# Antibody variants against a bacterial ABM domain-containing protein

The target is a bacterial ABM domain-containing protein: MTKKLSIVRFKPKPEHFDEFIEAIKERNNGDTAMTEFKLMKTATEVVVIGVRDPSVFDESVQSGVEWLDQHRHMLQEYDPINRHTIPITGDLVE

The starting antibody Fv, numbered sequentially along each chain, is: VH: QVQLVQSGAEVKKPGASVKVSCKASGYTFTNRNISWVRQAPGQGLEWMGVIFGSGTTRYAQKLQGRVTMTTDTSTSTAYMELRSLRSDDTAVYYCARLFEYKFDVWGQGTTVTVSS VL: DIQMTQSPSSLSASVGDRVTITCRASEDIESDASWYQQKPGKAPKLLIYAASILETGVPSRFSGSGSGTDFTLTISSLQPEDFATYYCQQSDYLSTFGQGTKLEIK

Predicted structure:
Amino acid sequence: MTKKLSIVRFKPKPEHFDEFIEAIKERNNGDTAMTEFKLMKTATEVVVIGVRDPSVFDESVQSGVEWLDQHRHMLQEYDPINRHTIPITGDLVE
Amino acid sequence: QVQLVQSGAEVKKPGASVKVSCKASGYTFTNRNISWVRQAPGQGLEWMGVIFGSGTTRYAQKLQGRVTMTTDTSTSTAYMELRSLRSDDTAVYYCARLFEYKFDVWGQGTTVTVSS
Amino acid sequence: DIQMTQSPSSLSASVGDRVTITCRASEDIESDASWYQQKPGKAPKLLIYAASILETGVPSRFSGSGSGTDFTLTISSLQPEDFATYYCQQSDYLSTFGQGTKLEIK
């Protein structure tokens, strides 16, 4: 089975920037399906890079939306279509 | 099909408590974020609070201290308890699923009447 | 707390009319506005979310616009079934509703 690789961009509000990073770390340490996890920051963005088993991908994404709705107040909206995340997901090429 | 089914109507006296249930069905990846909204007769919608799948709660400031929201994940049921009831708590109480910052699925409503 | 102020409080219109309802937030809420329709004795029904996105199954005569503090719901050609009360909502983990706009058919 080909694993899924996701890159998700977030733009935290300045006053919540460090708090949001800690929330992401806490989620990753909890009930997550990610087999690989990298967290990157720039001056204005936080980027999560993760790899998931395809068998749990859909459930993991739904759990992520549930989690995100609890934390959206920490984020700035990119635009009305993307709202608070810009994701890219594809098949991992090894 | 996603449904939220609430418990039946209640009649209470001032000073009592009421606990309304909201059972979710019809979806495998249940989003467990449930908001509660009430509506007094002839009045508008009043947001009461939210419980997230994590168990974290946020309540409307005017209800803080009188309301408790809980969930039972094994039965996919959310609960809202309102204590120290007053006559102005007479309302229809709705549960609604919070998904992508919208209330896309609503329960049928539970009428709570508080009268002496 | 963010306040949502709707205008008008009530409105009379005829079938076929273009109807506009406005909502003002007390502070910048970006695109976190939603619109609901409620008929007597029924639960509210979601029409518009993220200010302008039409919920699945909602007729295209409904549209939403705005960002920041000023939001508008428009019904381009009023139908008999559109007689209802309309609410705007600021969506956050601490949410608020506008006071409602009752739309009556002349």

All structures and binding effects here, however plausible, are computed rather than measured.

## VH F52→Y and VL S31→L

VH F52 packs against target Q70, while VL S31 hydrogen-bonds to target E77 and touches P80. In essence, replacing both sharply reduces predicted binding.

No reliable complex emerges. Leucine cannot form serine's side-chain hydrogen bond, and tyrosine's hydroxyl may crowd Q70, but either replacement could be responsible. The starting design remains the parent, the best design so far and the basis of the next mutant.

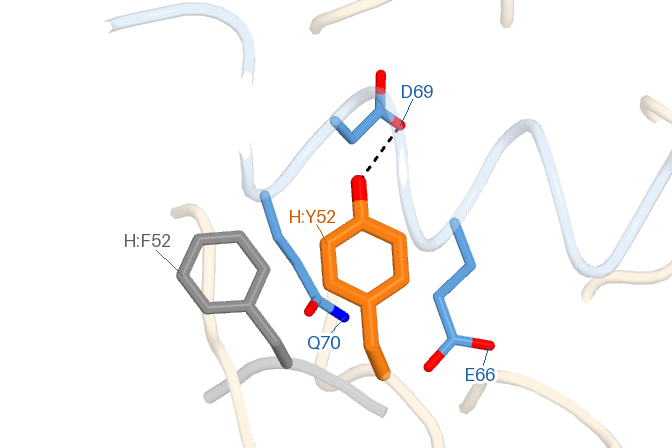
VH F52→Y beside target E66, D69 and Q70, with the old side chain gray, the new one orange and target residues blue. In every panel, a dashed line is a polar contact in that particular model; a bond that most other predictions lack is treated as absent in the text.

## VH Y101→R

VH Y101, in CDR-H3, lies against target D69 and R72 and hydrogen-bonds to the backbone of H73. Judged against the parent, arginine confers greatly diminished predicted binding.

The mutant finds no dependable placement and is discarded. Its positive charge is probably unwelcome near target R72 and R83.

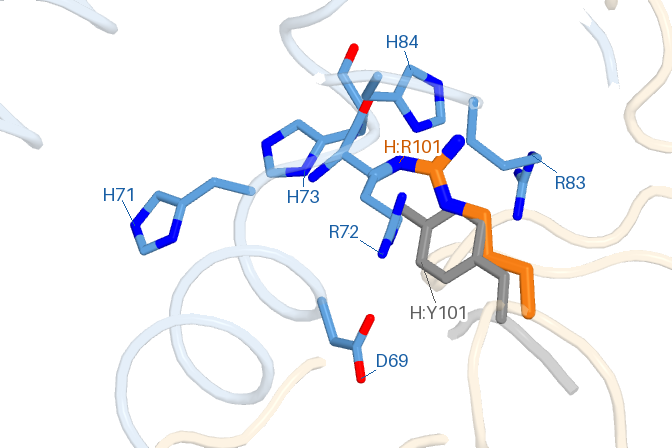
VH Y101→R with target D69, H71, R72, H73, R83 and H84.

## VH G53→W

VH G53, in CDR-H2, only grazes target E66. Introducing tryptophan keeps the modelled affinity about where it was.

The indole rests on target E66 and W67, and VH F99 gains contact with target Q62. There seems to be room for a large ring, but the added contacts bring no clear benefit, and the parent keeps glycine.

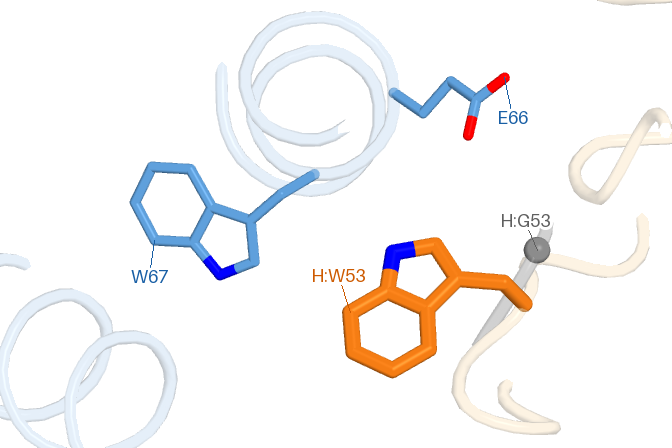
VH G53→W with target E66 and W67.

## VH Y101→D

This replacement puts a small acid in place of the ring that meets target D69, R72 and H73. The computed result is much weaker binding.

No convincing pose is found, and tyrosine stays. Aspartate may be too short to pair well with the nearby target arginines, so the ring's contacts go uncompensated.

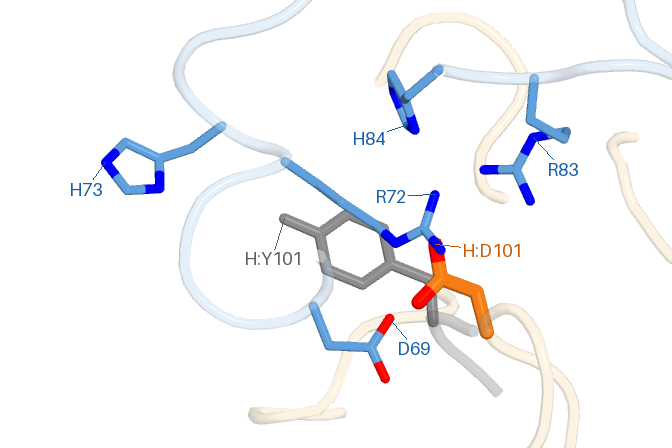
VH Y101→D with target D69, R72, H73, R83 and H84.

## VH E100→W

VH E100 hydrogen-bonds to target D69 through its own backbone. Following replacement with tryptophan, the antibody is expected to bind far more weakly.

The mutant lacks a credible complex and is dropped. Tryptophan has the same backbone atoms, so its bulk or the lost charge may instead disturb how CDR-H3 sits.

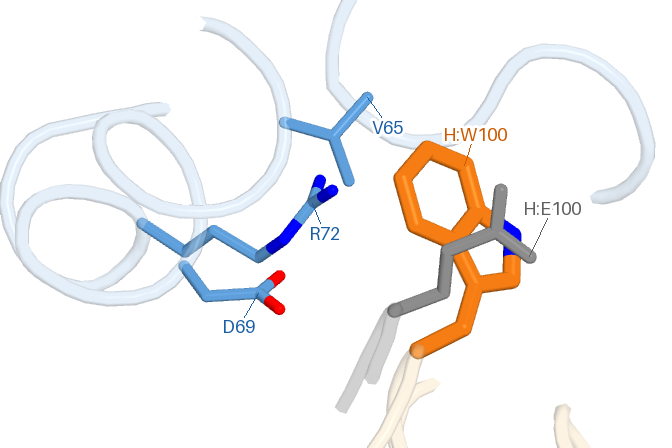
VH E100→W with target V65, D69 and R72.

## VH N33→H and VL Y93→T

VH N33 hydrogen-bonds to the backbone of target E66, and VL Y93 packs against target H73. With both altered, the antibody's predicted grip is greatly loosened.

The binding mode becomes uncertain, and neither replacement is kept. Histidine may misplace the hydrogen bond and threonine offers less packing surface, but their effects cannot be separated.

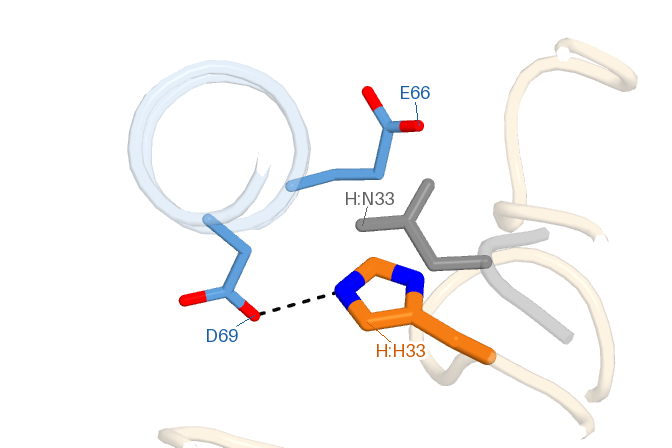
VH N33→H with target E66 and D69.

## VH G53→E and VH E100→L

VH G53 brushes target E66, and the backbone of VH E100 bonds to target D69. What these replacements do together is cut predicted binding severely.

With no trustworthy pose, the pair is set aside. The new glutamate might be repelled by E66, or leucine might unsettle CDR-H3, as suspected for tryptophan.

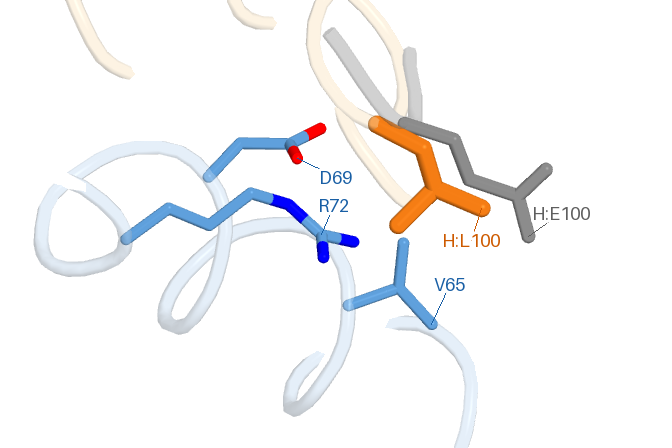
VH E100→L, overlaid on the parent's pose, with target V65, D69 and R72.

## VH F29→S and VH F99→Y

VH F29 has no persistent target contact, while VH F99 packs against target V65. Compared with the parent, the double mutant shows improved predicted binding.

VH S29 touches target Q62 and hydrogen-bonds to E66, and VH Y99 spreads across target Q62, V65 and E66. VH T28 and N31 gain hydrogen bonds to target Q62 and S63, respectively, while VH R32 loses its salt bridge and backbone hydrogen bond to target E66.

The new hydroxyl-bearing residues plausibly suit this polar helix face, though neither can be credited alone. This mutant becomes the parent.

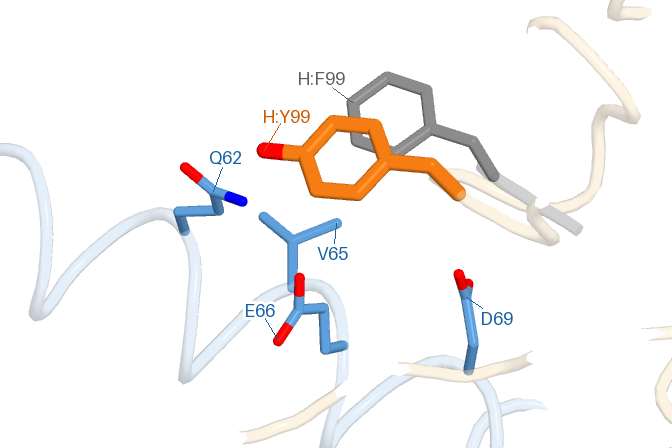
VH F99→Y with target Q62, V65, E66 and D69.

## VH N33→R

In the new parent, VH N33 still bonds to the backbone of target E66. Introducing arginine lowers the predicted affinity drastically.

No reliable complex forms, and asparagine is retained. Although target E66 and D69 are acidic, a long, charged side chain probably cannot fit where the compact amide reaches the backbone.

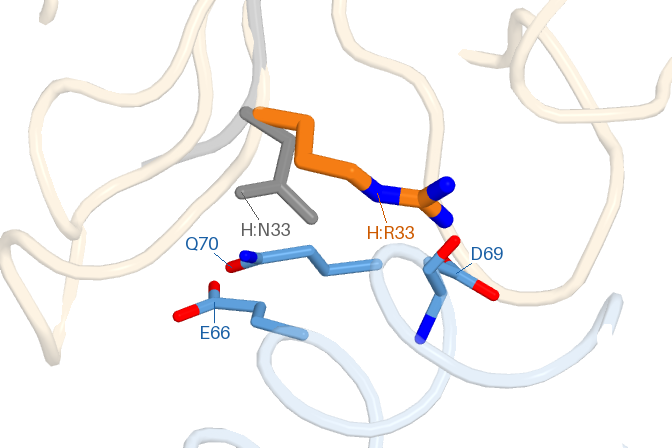
VH N33→R, overlaid on the parent's pose, with target E66, D69 and Q70.

## VH N33→T

Here a small, branched alcohol replaces the amide that bonds to target E66. The computation gives far weaker binding.

Threonine makes no lasting target contact, and two other hydrogen bonds disappear: VH T28 to target Q62 and VH T56 to target Q70. Asparagine's reach apparently helps seat both CDR-H1 and CDR-H2, and the parent is unchanged.

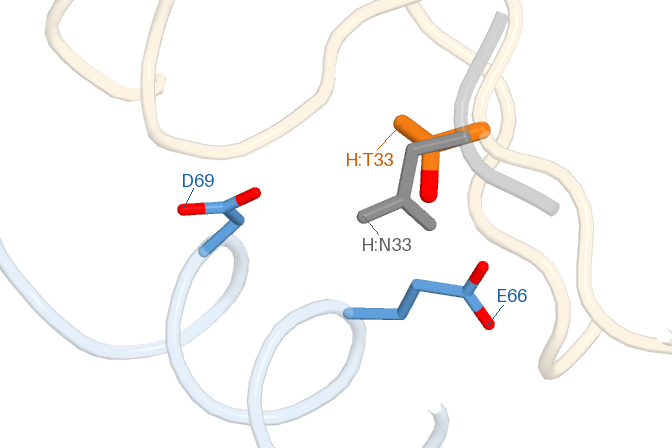
VH N33→T with target E66 and D69.

## VH T30→A and VH L98→W

VH T30 and L98 make only glancing contact with target E59 and D69, respectively. Following both replacements, the antibody is predicted to bind more weakly.

VH A30 has no stable contact. VH W98 packs against target D69 and VH N33 gains packing with target E66, but VH T56 loses its hydrogen bond to target Q70. The added packing may not repay that loss. The pair is not carried forward.

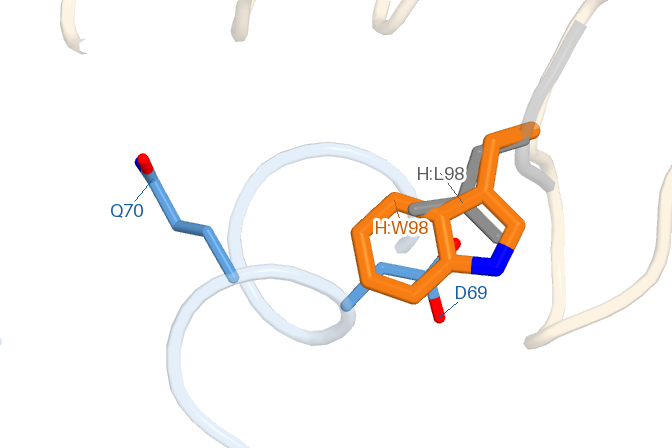
VH L98→W with target D69 and Q70.

## VH N33→D and VH F52→I

VH N33 bonds to the target backbone at E66, and VH F52 rests on target Q70. Altering both greatly loosens the modelled grip.

The pose is unresolved, so the parent stands. Aspartate cannot donate asparagine's hydrogen bond and brings negative charge to an acidic patch, while isoleucine lacks a flat ring. Either could explain the loss.

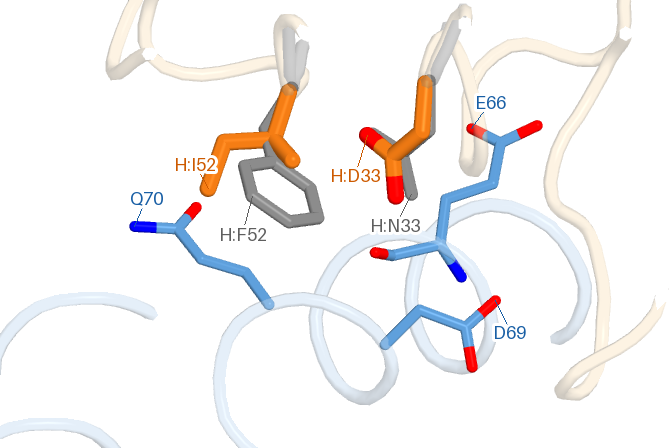
VH F52→I and N33→D, overlaid on the parent's pose, with target E66, D69 and Q70.

## VH F103→L

VH F103, in CDR-H3, makes no sustained contact with the target. The effect of leucine, put simply, is a large boost in predicted binding.

Leucine has no steady target contact either, but VH R58 gains a hydrogen bond to the backbone of target Q70. The contacts alone do not explain so large a gain; repacking within the antibody may reposition its loops. This mutant becomes the parent.

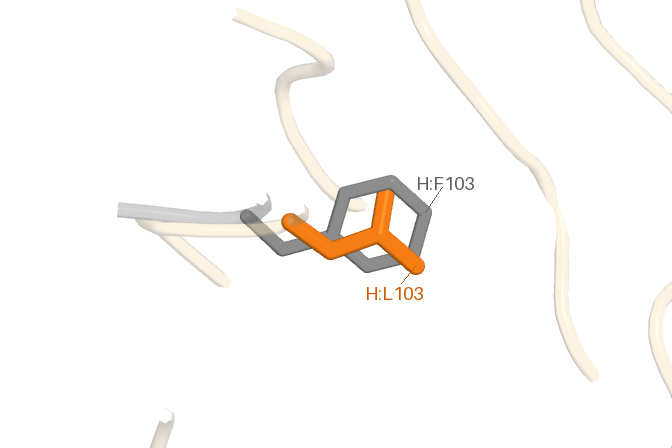
VH F103→L, with no target residue close enough to be drawn.

## VH Y101→E

VH Y101 still meets target D69, R72 and H73, and in this parent its backbone also hydrogen-bonds to D69. Relative to that parent, glutamate confers improved predicted binding.

VH E101 keeps the backbone bond and the packing on target R72, and forms salt bridges with both R72 and R83. VL D32 gives up its own bridge to target R83, along with an unfavorable approach to target E77. VL S31 gains a backbone hydrogen bond to target E77 and packing on P80.

One methylene longer than aspartate, glutamate probably has the reach to pair with both arginines, although aspartate was tested in an earlier parent. The replacement is carried forward.

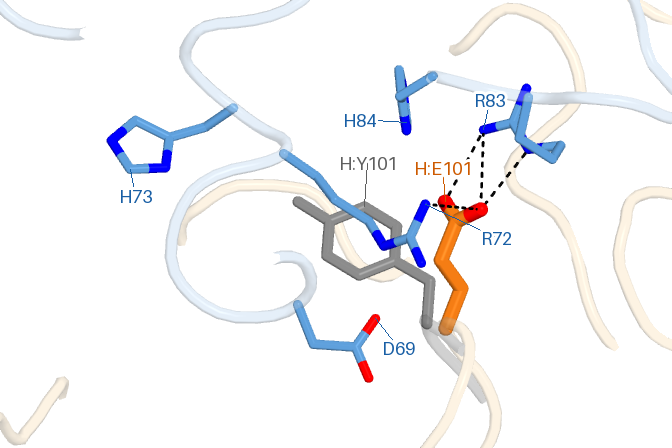
VH Y101→E with target D69, R72, H73, R83 and H84.

## VH N33→K and VL Y93→H

VH N33 retains its bond to the backbone of target E66, and VL Y93 its packing on target H73. Introducing lysine and histidine lowers the expected affinity steeply.

No dependable pose is obtained, and the parent is kept. Lysine may fit as poorly as arginine, while the effect of the smaller VL ring is not isolated.

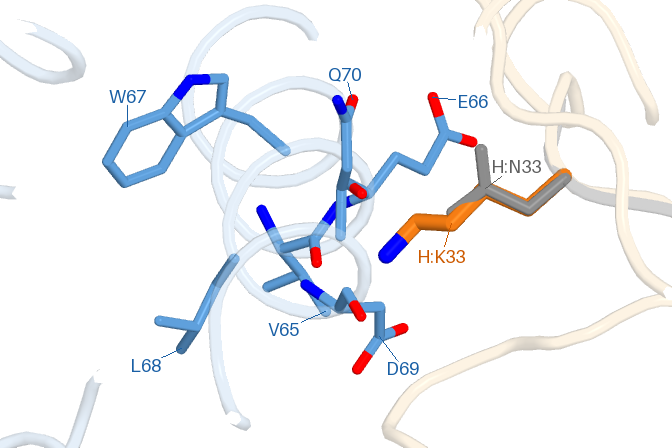
VH N33→K, overlaid on the parent's pose, with target V65, E66, W67, L68, D69 and Q70.

## The resulting design

The best design carries VH F29→S, F99→Y, Y101→E and F103→L. It has a confidently modelled interface and is predicted to bind far better than the starting antibody.

Its sequence is: VH: QVQLVQSGAEVKKPGASVKVSCKASGYTSTNRNISWVRQAPGQGLEWMGVIFGSGTTRYAQKLQGRVTMTTDTSTSTAYMELRSLRSDDTAVYYCARLYEEKLDVWGQGTTVTVSS VL: DIQMTQSPSSLSASVGDRVTITCRASEDIESDASWYQQKPGKAPKLLIYAASILETGVPSRFSGSGSGTDFTLTISSLQPEDFATYYCQQSDYLSTFGQGTKLEIK

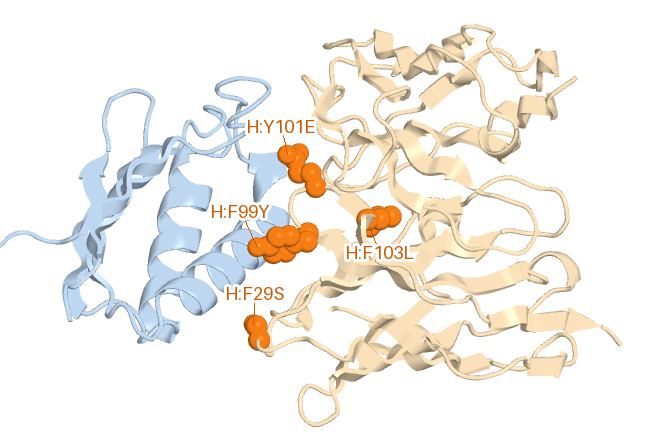
The final complex, with the target pale blue, the antibody pale orange and side chains that differ from the start as orange spheres.

## What the predictions favor

The target's helical surface favors precisely placed polar groups. Asparagine at VH 33 bonds to the backbone of target E66, and every mutant lacking it fares far worse. Target Q70 is held by the ring of VH F52 and hydrogen bonds from VH S54, T56 and R58. Tyrosine at VH 99, introduced with serine at VH 29, covers target Q62, V65 and E66.

Target R72 and R83 favor an acid with sufficient reach at VH 101: glutamate rather than aspartate or arginine. Behind the interface, leucine is preferred to phenylalanine at VH 103. VL S31 on target E77 and P80 and VL Y93 on target H73 are prudent to keep, though neither is tested alone.

The predictions discourage replacing VH E100, whose backbone bonds to target D69, with a bulky hydrophobic residue. Nor do they reward bulk for its own sake: tryptophan adds contacts at VH 53 and 98, yet neither mutant improves on its parent.